Mutating a nanobody against the sulfurtransferase TusA

The nanobody covers a mostly beta-strand surface of TusA, along with an adjoining loop and part of the N-terminal segment. This patch mixes exposed leucines with many charged side chains, most of them acidic.

Target sequence: MSEAAKVPSVQLNTRGLRCPEPVMMLHQAIRKAKAGDIVEVLATDPSTSWDIPKFCMHLGHELLLKEESLDENSNTEYRYLVQKG

Starting nanobody: QVQLQESGGGLVQAGGSLRLSCAASGHTSRLFTMGWFRQAPGKEREFVGAITWSDGSTSYADSVKDRFTISRDNAKNTVYLEMNNLKPEDTAVYYCAASRWRNPLAFTELGVAYWGQGTQVTVSS

A model of the two together, with the target as the first chain:
Amino acid sequence: MSEAAKVPSVQLNTRGLRCPEPVMMLHQAIRKAKAGDIVEVLATDPSTSWDIPKFCMHLGHELLLKEESLDENSNTEYRYLVQKG
Amino acid sequence: QVQLQESGGGLVQAGGSLRLSCAASGHTSRLFTMGWFRQAPGKEREFVGAITWSDGSTSYADSVKDRFTISRDNAKNTVYLEMNNLKPEDTAVYYCAASRWRNPLAFTELGVAYWGQGTQVTVSS
Repeated sequence: MSEAAKVPSVQLNTRGLRCPEPVMMLHQAIRKAKAGDIVEVLATDPSTSWDIPKFCMHLGHELLLKEESLDENSNTEYRYLVQKG
Repeated sequence: QVQLQESGGGLVQAGGSLRLSCAASGHTSRLFTMGWFRQAPGKEREFVGAITWSDGSTSYADSVKDRFTISRDNAKNTVYLEMNNLKPEDTAVYYCAASRWRNPLAFTELGVAYWGQGTQVTVSS
């Protein structure tokens, strides 16, 4: 199939939001998605670094990417690509 | 503060080739991925391709795979887009983009930290 399977269909900006909001938004996006769709999540709450992988494992979704980076103020940002199973 | 300067756009005949350049200046130490988006008239801006500074890993949209090549010159903080076998459908404003994320496979608008002003590419039939 095409490389389009790795292009996110939904992009969630959850920077500045705290638990449980980033995972709740991911839940909502995944519920609306079709199998194989990819949801991108950008976050600043460190709790997402265990909440999102746990969400994927328990609900049968695939975590394609988990990445950390520093913003211009040296604060950590997180990026996730979640593929609906 | 980062500034991105595109160059190399213009008019080209179908089947032709064109090379775009994008030079990054300013505080570039946290830029890890650069790439290109394009926007045709009346359409949403779409991903074209991206490259990672560290190892040269690349990613391309399906529509341009095998025709476009992204390369880098780290000494000049410059990314190139070599476009071959151009089609009228490739007509668009091409935007350079830079990101603090290292993985180019899903280089998305939400992840872009800095945008260039764009350069017009027009492919005539």

All structures and outcomes here come from computational prediction, not from an assay. Each round mutates the reference, meaning the best design so far, and is judged against it. Numbering is sequential along each chain, not by an antibody scheme. Mutated residues always belong to the nanobody, and their contact partners to TusA.

Round 1 makes L105->E and A106->Q in CDR3. L105 grazes TusA K6, while A106 sits against P8 and L81 and hydrogen bonds to R79 through its backbone. The result is a predicted loss. No reliable pose emerges, but larger polar groups may be unwelcome beside that nonpolar pair.

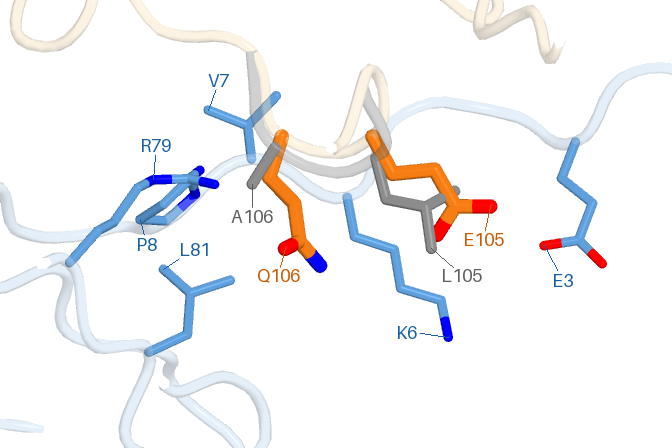
A106->Q and L105->E near TusA K6, P8, R79 and L81, with old side chains gray, new ones orange and target residues blue. These views use one predicted model apiece and draw its polar contacts as dashes; some don't hold up in repeat predictions, and the text doesn't count them.

Round 2 combines D55->G in CDR2 with R102->L and L105->G in CDR3. D55 has no steady partner, the R102 backbone bonds to TusA E67, and L105 brushes K6. Predicted binding is much weaker. The complex is too uncertain to read, and the modest original contacts do not explain the drop.

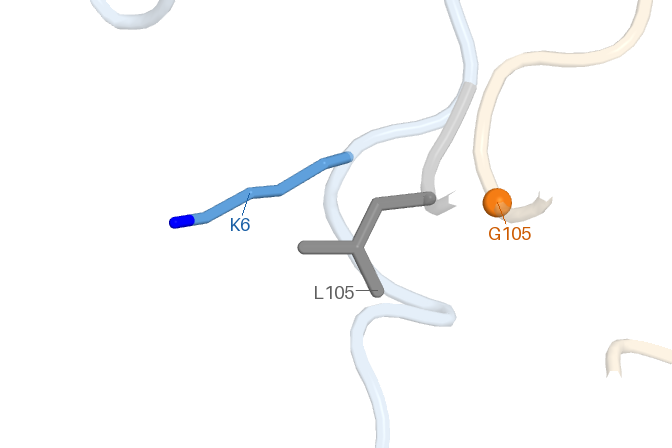
L105->G beside TusA K6.

Round 3 tries W101->L, R102->D and L110->T. W101 lies across TusA L42, E67 to S69 and E77 to R79, R102 bonds to E67, and L110 rests on Q11, N13 and L42. This set is predicted to be strongly deleterious, with no dependable pose. Leucine probably cannot cover the area of an indole, and aspartate may be repelled by nearby glutamates.

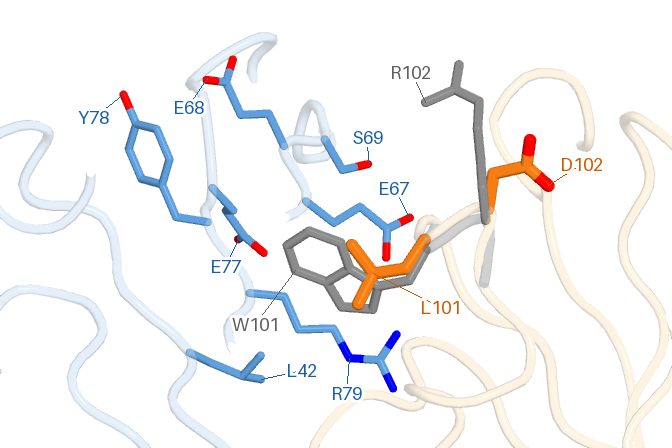
W101->L and R102->D laid onto the reference pose, near TusA L42, E67, E68 and R79.

Round 4 brings R100->K, T108->A and L110->I. R100 hydrogen bonds to TusA S69 and L70, touches D71 and forms a salt bridge with E72. T108 meets P8 and bonds to E40, while L110 covers Q11, N13 and L42. Predicted binding is weaker, and the placement is uncertain. Even conservative swaps alter shape and bonding groups, so losing the guanidinium, the hydroxyl or the leucine geometry could each matter.

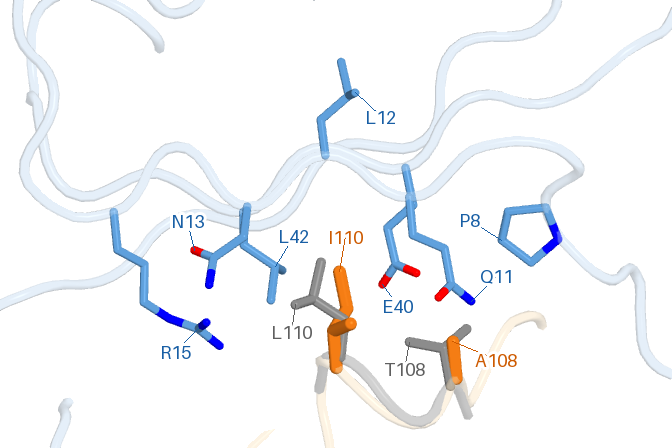
L110->I and T108->A near TusA P8, Q11, N13, E40 and L42.

Round 5 joins R30->W in CDR1 with A106->G and L110->H. R30 hydrogen bonds to TusA S74 and the D71 backbone, A106 touches P8 and L81, and L110 lies by L42. A large predicted loss follows. Without a trustworthy pose, I can only suggest that lost loop hydrogen bonds and poorer nonpolar packing add up.

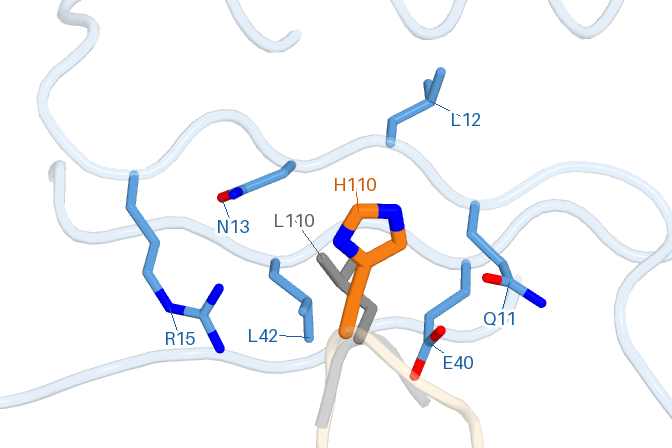
L110->H near TusA Q11, N13 and L42.

Round 6 makes N103->F, A106->M and L110->N. N103 leans on TusA L65 and bonds through its backbone to E67 and R79, with A106 at P8 and L81 and L110 at Q11, N13 and L42. The trio is predicted to be deleterious. The new contacts are unresolved, though added bulk or the missing leucine might unseat CDR3.

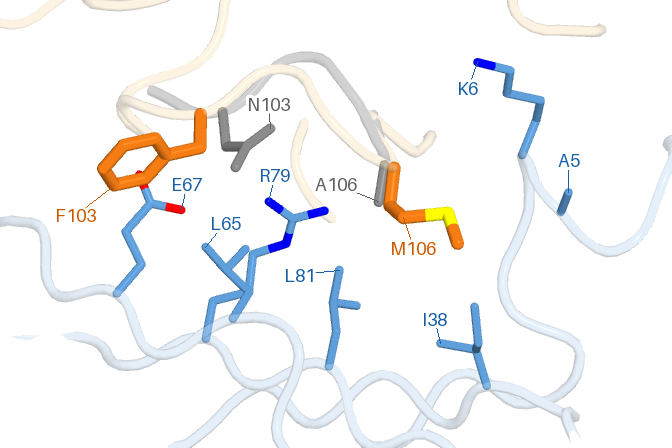
A106->M and N103->F near TusA L65, E67, R79 and L81.

Round 7 tests R100->K, A106->Y and E109->S. R100 holds the TusA stretch from S69 to E72, A106 faces P8 and L81, and E109 only skims Q11. This gives a predicted loss and no clear binding mode. Lysine may fail to reproduce arginine's hydrogen bonds, but its effect is not isolated.

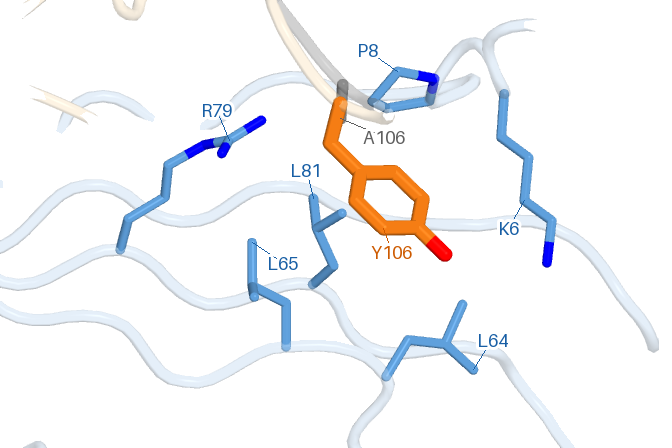
A106->Y near TusA K6, P8, R79 and L81.

In round 8 the mutations are N103->Y, E109->H and L110->E. N103 contacts TusA L65, E67 and R79, E109 grazes Q11, and L110 covers Q11, N13 and L42. Predicted binding falls sharply, leaving no reliable pose. One plausible cost is putting a carboxylate beside the target's nonpolar L42 and acidic E40.

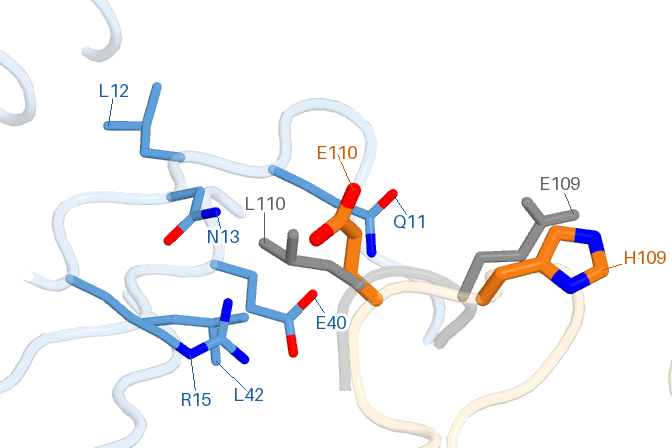
L110->E and E109->H near TusA Q11, R15, E40 and L42.

Round 9, still working from the starting design, makes D55->G, P104->I and L105->G. Neither D55 nor P104 has a stable partner, and L105 brushes TusA K6. The set is predicted to be beneficial and becomes the reference. G105 now forms a backbone-to-backbone hydrogen bond with K6, I104 grazes E3, and G55 stays free. Removing proline and adding glycine may let the loop approach the target's N-terminal helix. Round 2 had both glycines too, so their effect apparently depends on the accompanying mutation.

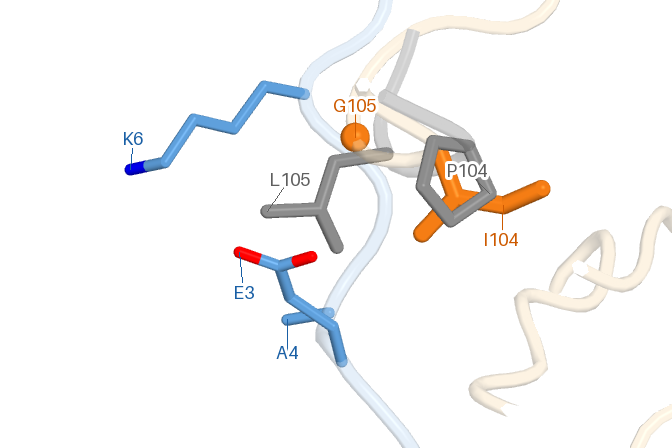
L105->G and P104->I beside TusA E3, A4 and K6.

Round 10 pairs T33->S in CDR1 with S59->V in CDR2. T33 makes no lasting contact, and S59 lightly touches TusA E3, A4 and A5. Predicted binding is stronger, so both are carried forward. V59 settles against A5, while S33 remains off the target. A small hydrophobic contact is a reasonable explanation, although S33 could act indirectly.

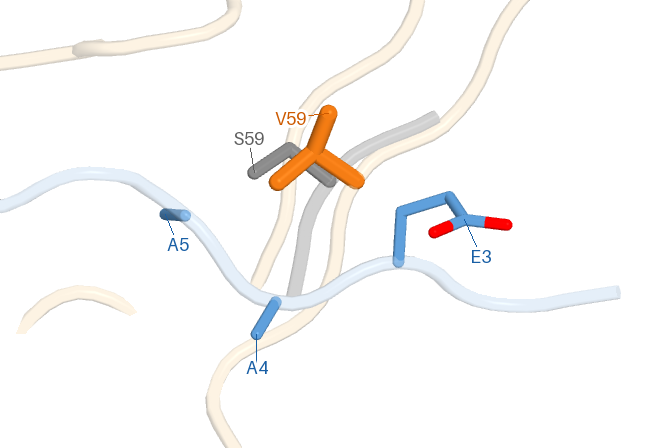
S59->V beside TusA E3, A4 and A5.

Round 11 applies S57->G, V59->S and R102->L. S57 in CDR2 has no steady partner, V59 rests on TusA A5, and the R102 backbone bonds to E67. The outcome is a large predicted loss, with no credible pose. Giving up the A5 contact or loosening CDR2 might contribute, but the contacts do not account for a drop this big.

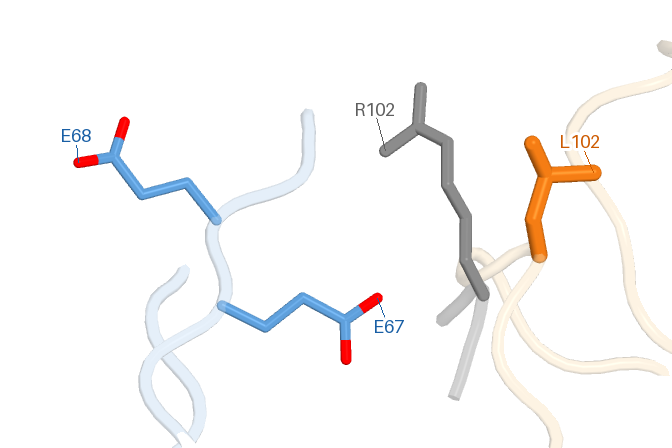
R102->L laid onto the reference pose, beside TusA E67 and E68.

Round 12 makes W101->I, T108->I and Y114->D. W101 spans the TusA strands, T108 touches P8 and Q11 and bonds to E40, and Y114, also in CDR3, bonds to E72. These are predicted to be strongly deleterious. The pose is unreliable, but the set removes the indole and two hydroxyls and puts an acid near E72, all plausible costs.

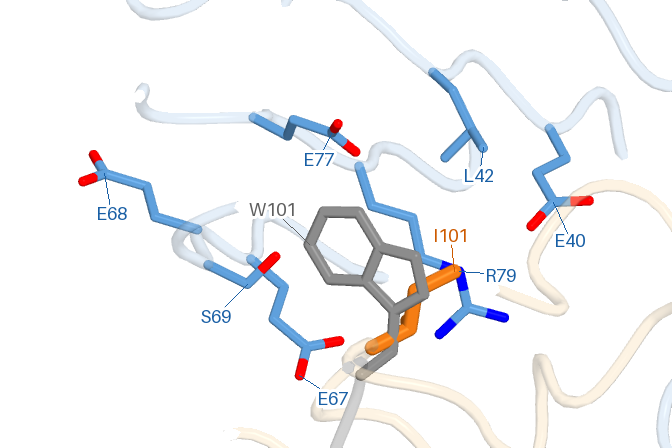
W101->I laid onto the reference pose, near TusA L42, E67, E77 and R79.

Round 13 tries R30->F, N103->E and A106->Y. R30 touches TusA L70 and bonds to D71 and S74, N103 engages L65, E67 and R79, and A106 sits on P8 and L81. Predicted binding is weaker. F30 keeps only L70, and E103 loses the backbone bond to E67. Y106 retains its partners and adds K6, V7 and I38, while nanobody Y60 gains a backbone bond with TusA A5. The lost hydrogen bonds, perhaps with repulsion from E67, seem to outweigh the added contacts.

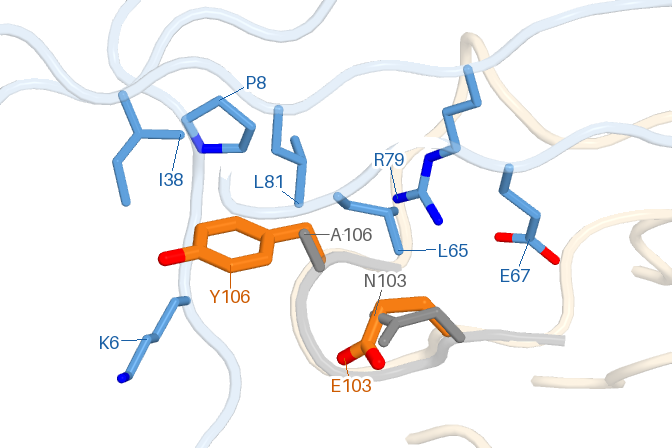
A106->Y and N103->E near TusA K6, I38, L65, E67 and R79.

Round 14 combines V59->S and A106->G, at the residues resting on TusA A5 and on P8 and L81 respectively. It is a predicted loss. S59 merely grazes E3 and A4, and G106 keeps only its backbone bond to R79. Nanobody G105 trades its K6 bond for one to R79, and T108 stops packing against E40. The alanine methyl may help seat this part of CDR3, though the two mutations are not separated.

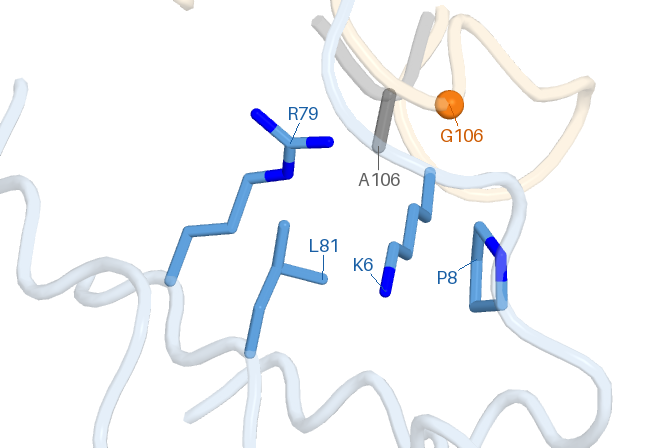
A106->G near TusA K6, P8, R79 and L81.

Round 15 introduces W101->A and F107->Q. W101 has its broad footprint around TusA L42, E67 and R79, whereas F107 hardly reaches R79. Predicted binding is far weaker, and no convincing pose forms. Losing the indole is the likeliest cause, in line with rounds 3 and 12, although F107 may support the loop internally.

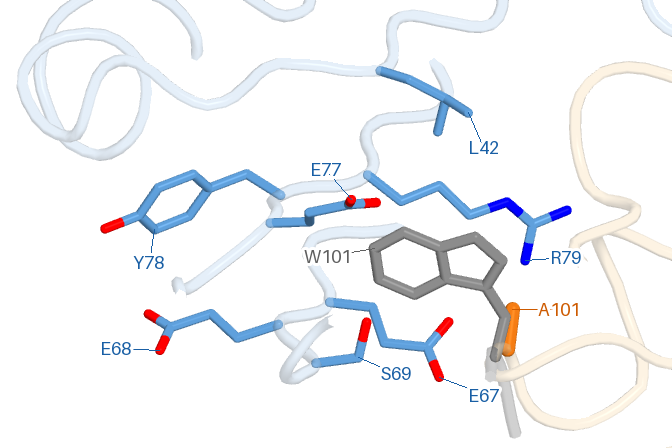
W101->A laid onto the reference pose, near TusA L42, E67, Y78 and R79.

Round 16 makes F32->K, V59->S and R102->L. F32 in CDR1 has no steady contact, V59 touches TusA A5, and R102 bonds to E67 through its backbone. This is a predicted gain and gives a new reference. K32 just reaches E68, S59 grazes E3, and L102 preserves the E67 bond. Nanobody L110 adds a backbone bond to Q11, while R30 loses its packing against S74. Round 11 shared two of these mutations, so the difference lies in adding K32, keeping S57, or both. Lysine may suit the acidic surface, though its direct contact is slight.

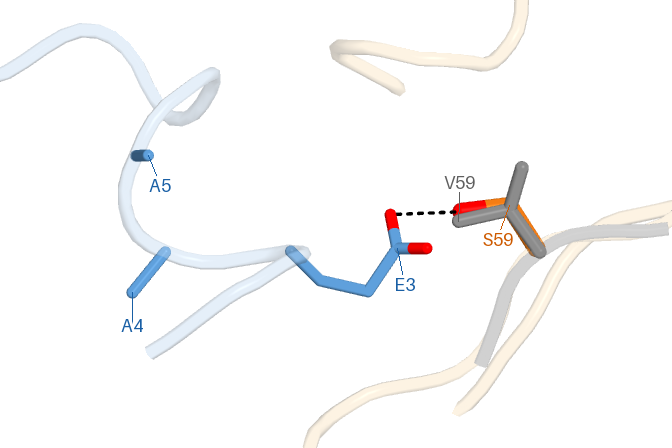
V59->S beside TusA E3, A4 and A5.

The best design overall comes from round 16 and carries F32->K, T33->S, D55->G, R102->L, P104->I and L105->G, with position 59 back to serine. Its predicted binding is much stronger than that of the start, and the modelled interface is moderately confident.

Final nanobody: QVQLQESGGGLVQAGGSLRLSCAASGHTSRLKSMGWFRQAPGKEREFVGAITWSGGSTSYADSVKDRFTISRDNAKNTVYLEMNNLKPEDTAVYYCAASRWLNIGAFTELGVAYWGQGTQVTVSS

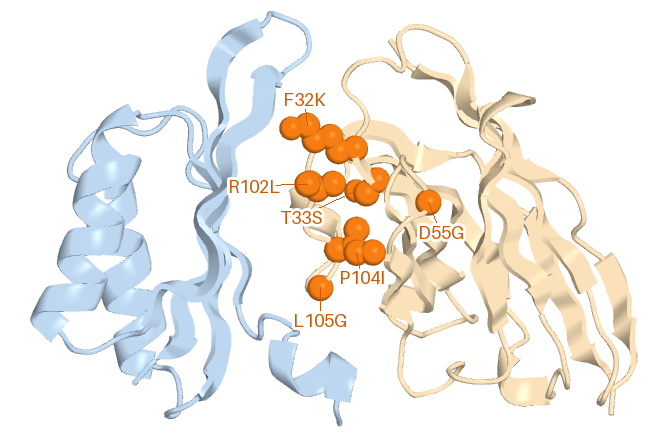
The final complex, with TusA pale blue, the nanobody pale orange and side chains that differ from the start as orange spheres.

For this target, the predictions favor a CDR3 that keeps its main contacts while the positions around them change. That means a broad aromatic at W101 across the strands, a leucine at 110 against TusA Q11 to N13 and L42, and a small hydroxyl-bearing residue at T108 for TusA E40. Nanobody R30, R100 and Y114 supply hydrogen bonds around the acidic loop, with R100 ending in a salt bridge to TusA E77. Positions 102, 103 and 106 bond to TusA E67 or R79 through their backbones. Asparagine is favored at 103 and alanine at 106, while 102 accepts leucine in a suitable background.

At the edges, the predictions favor isoleucine and glycine at 104 and 105, and possibly lysine at 32. They disfavor combinations that shrink W101, replace L110 or A106, swap R30 for an aromatic, or bring acids near the target's glutamates. Since every round changes several residues, each of these preferences remains an inference from groups of mutations.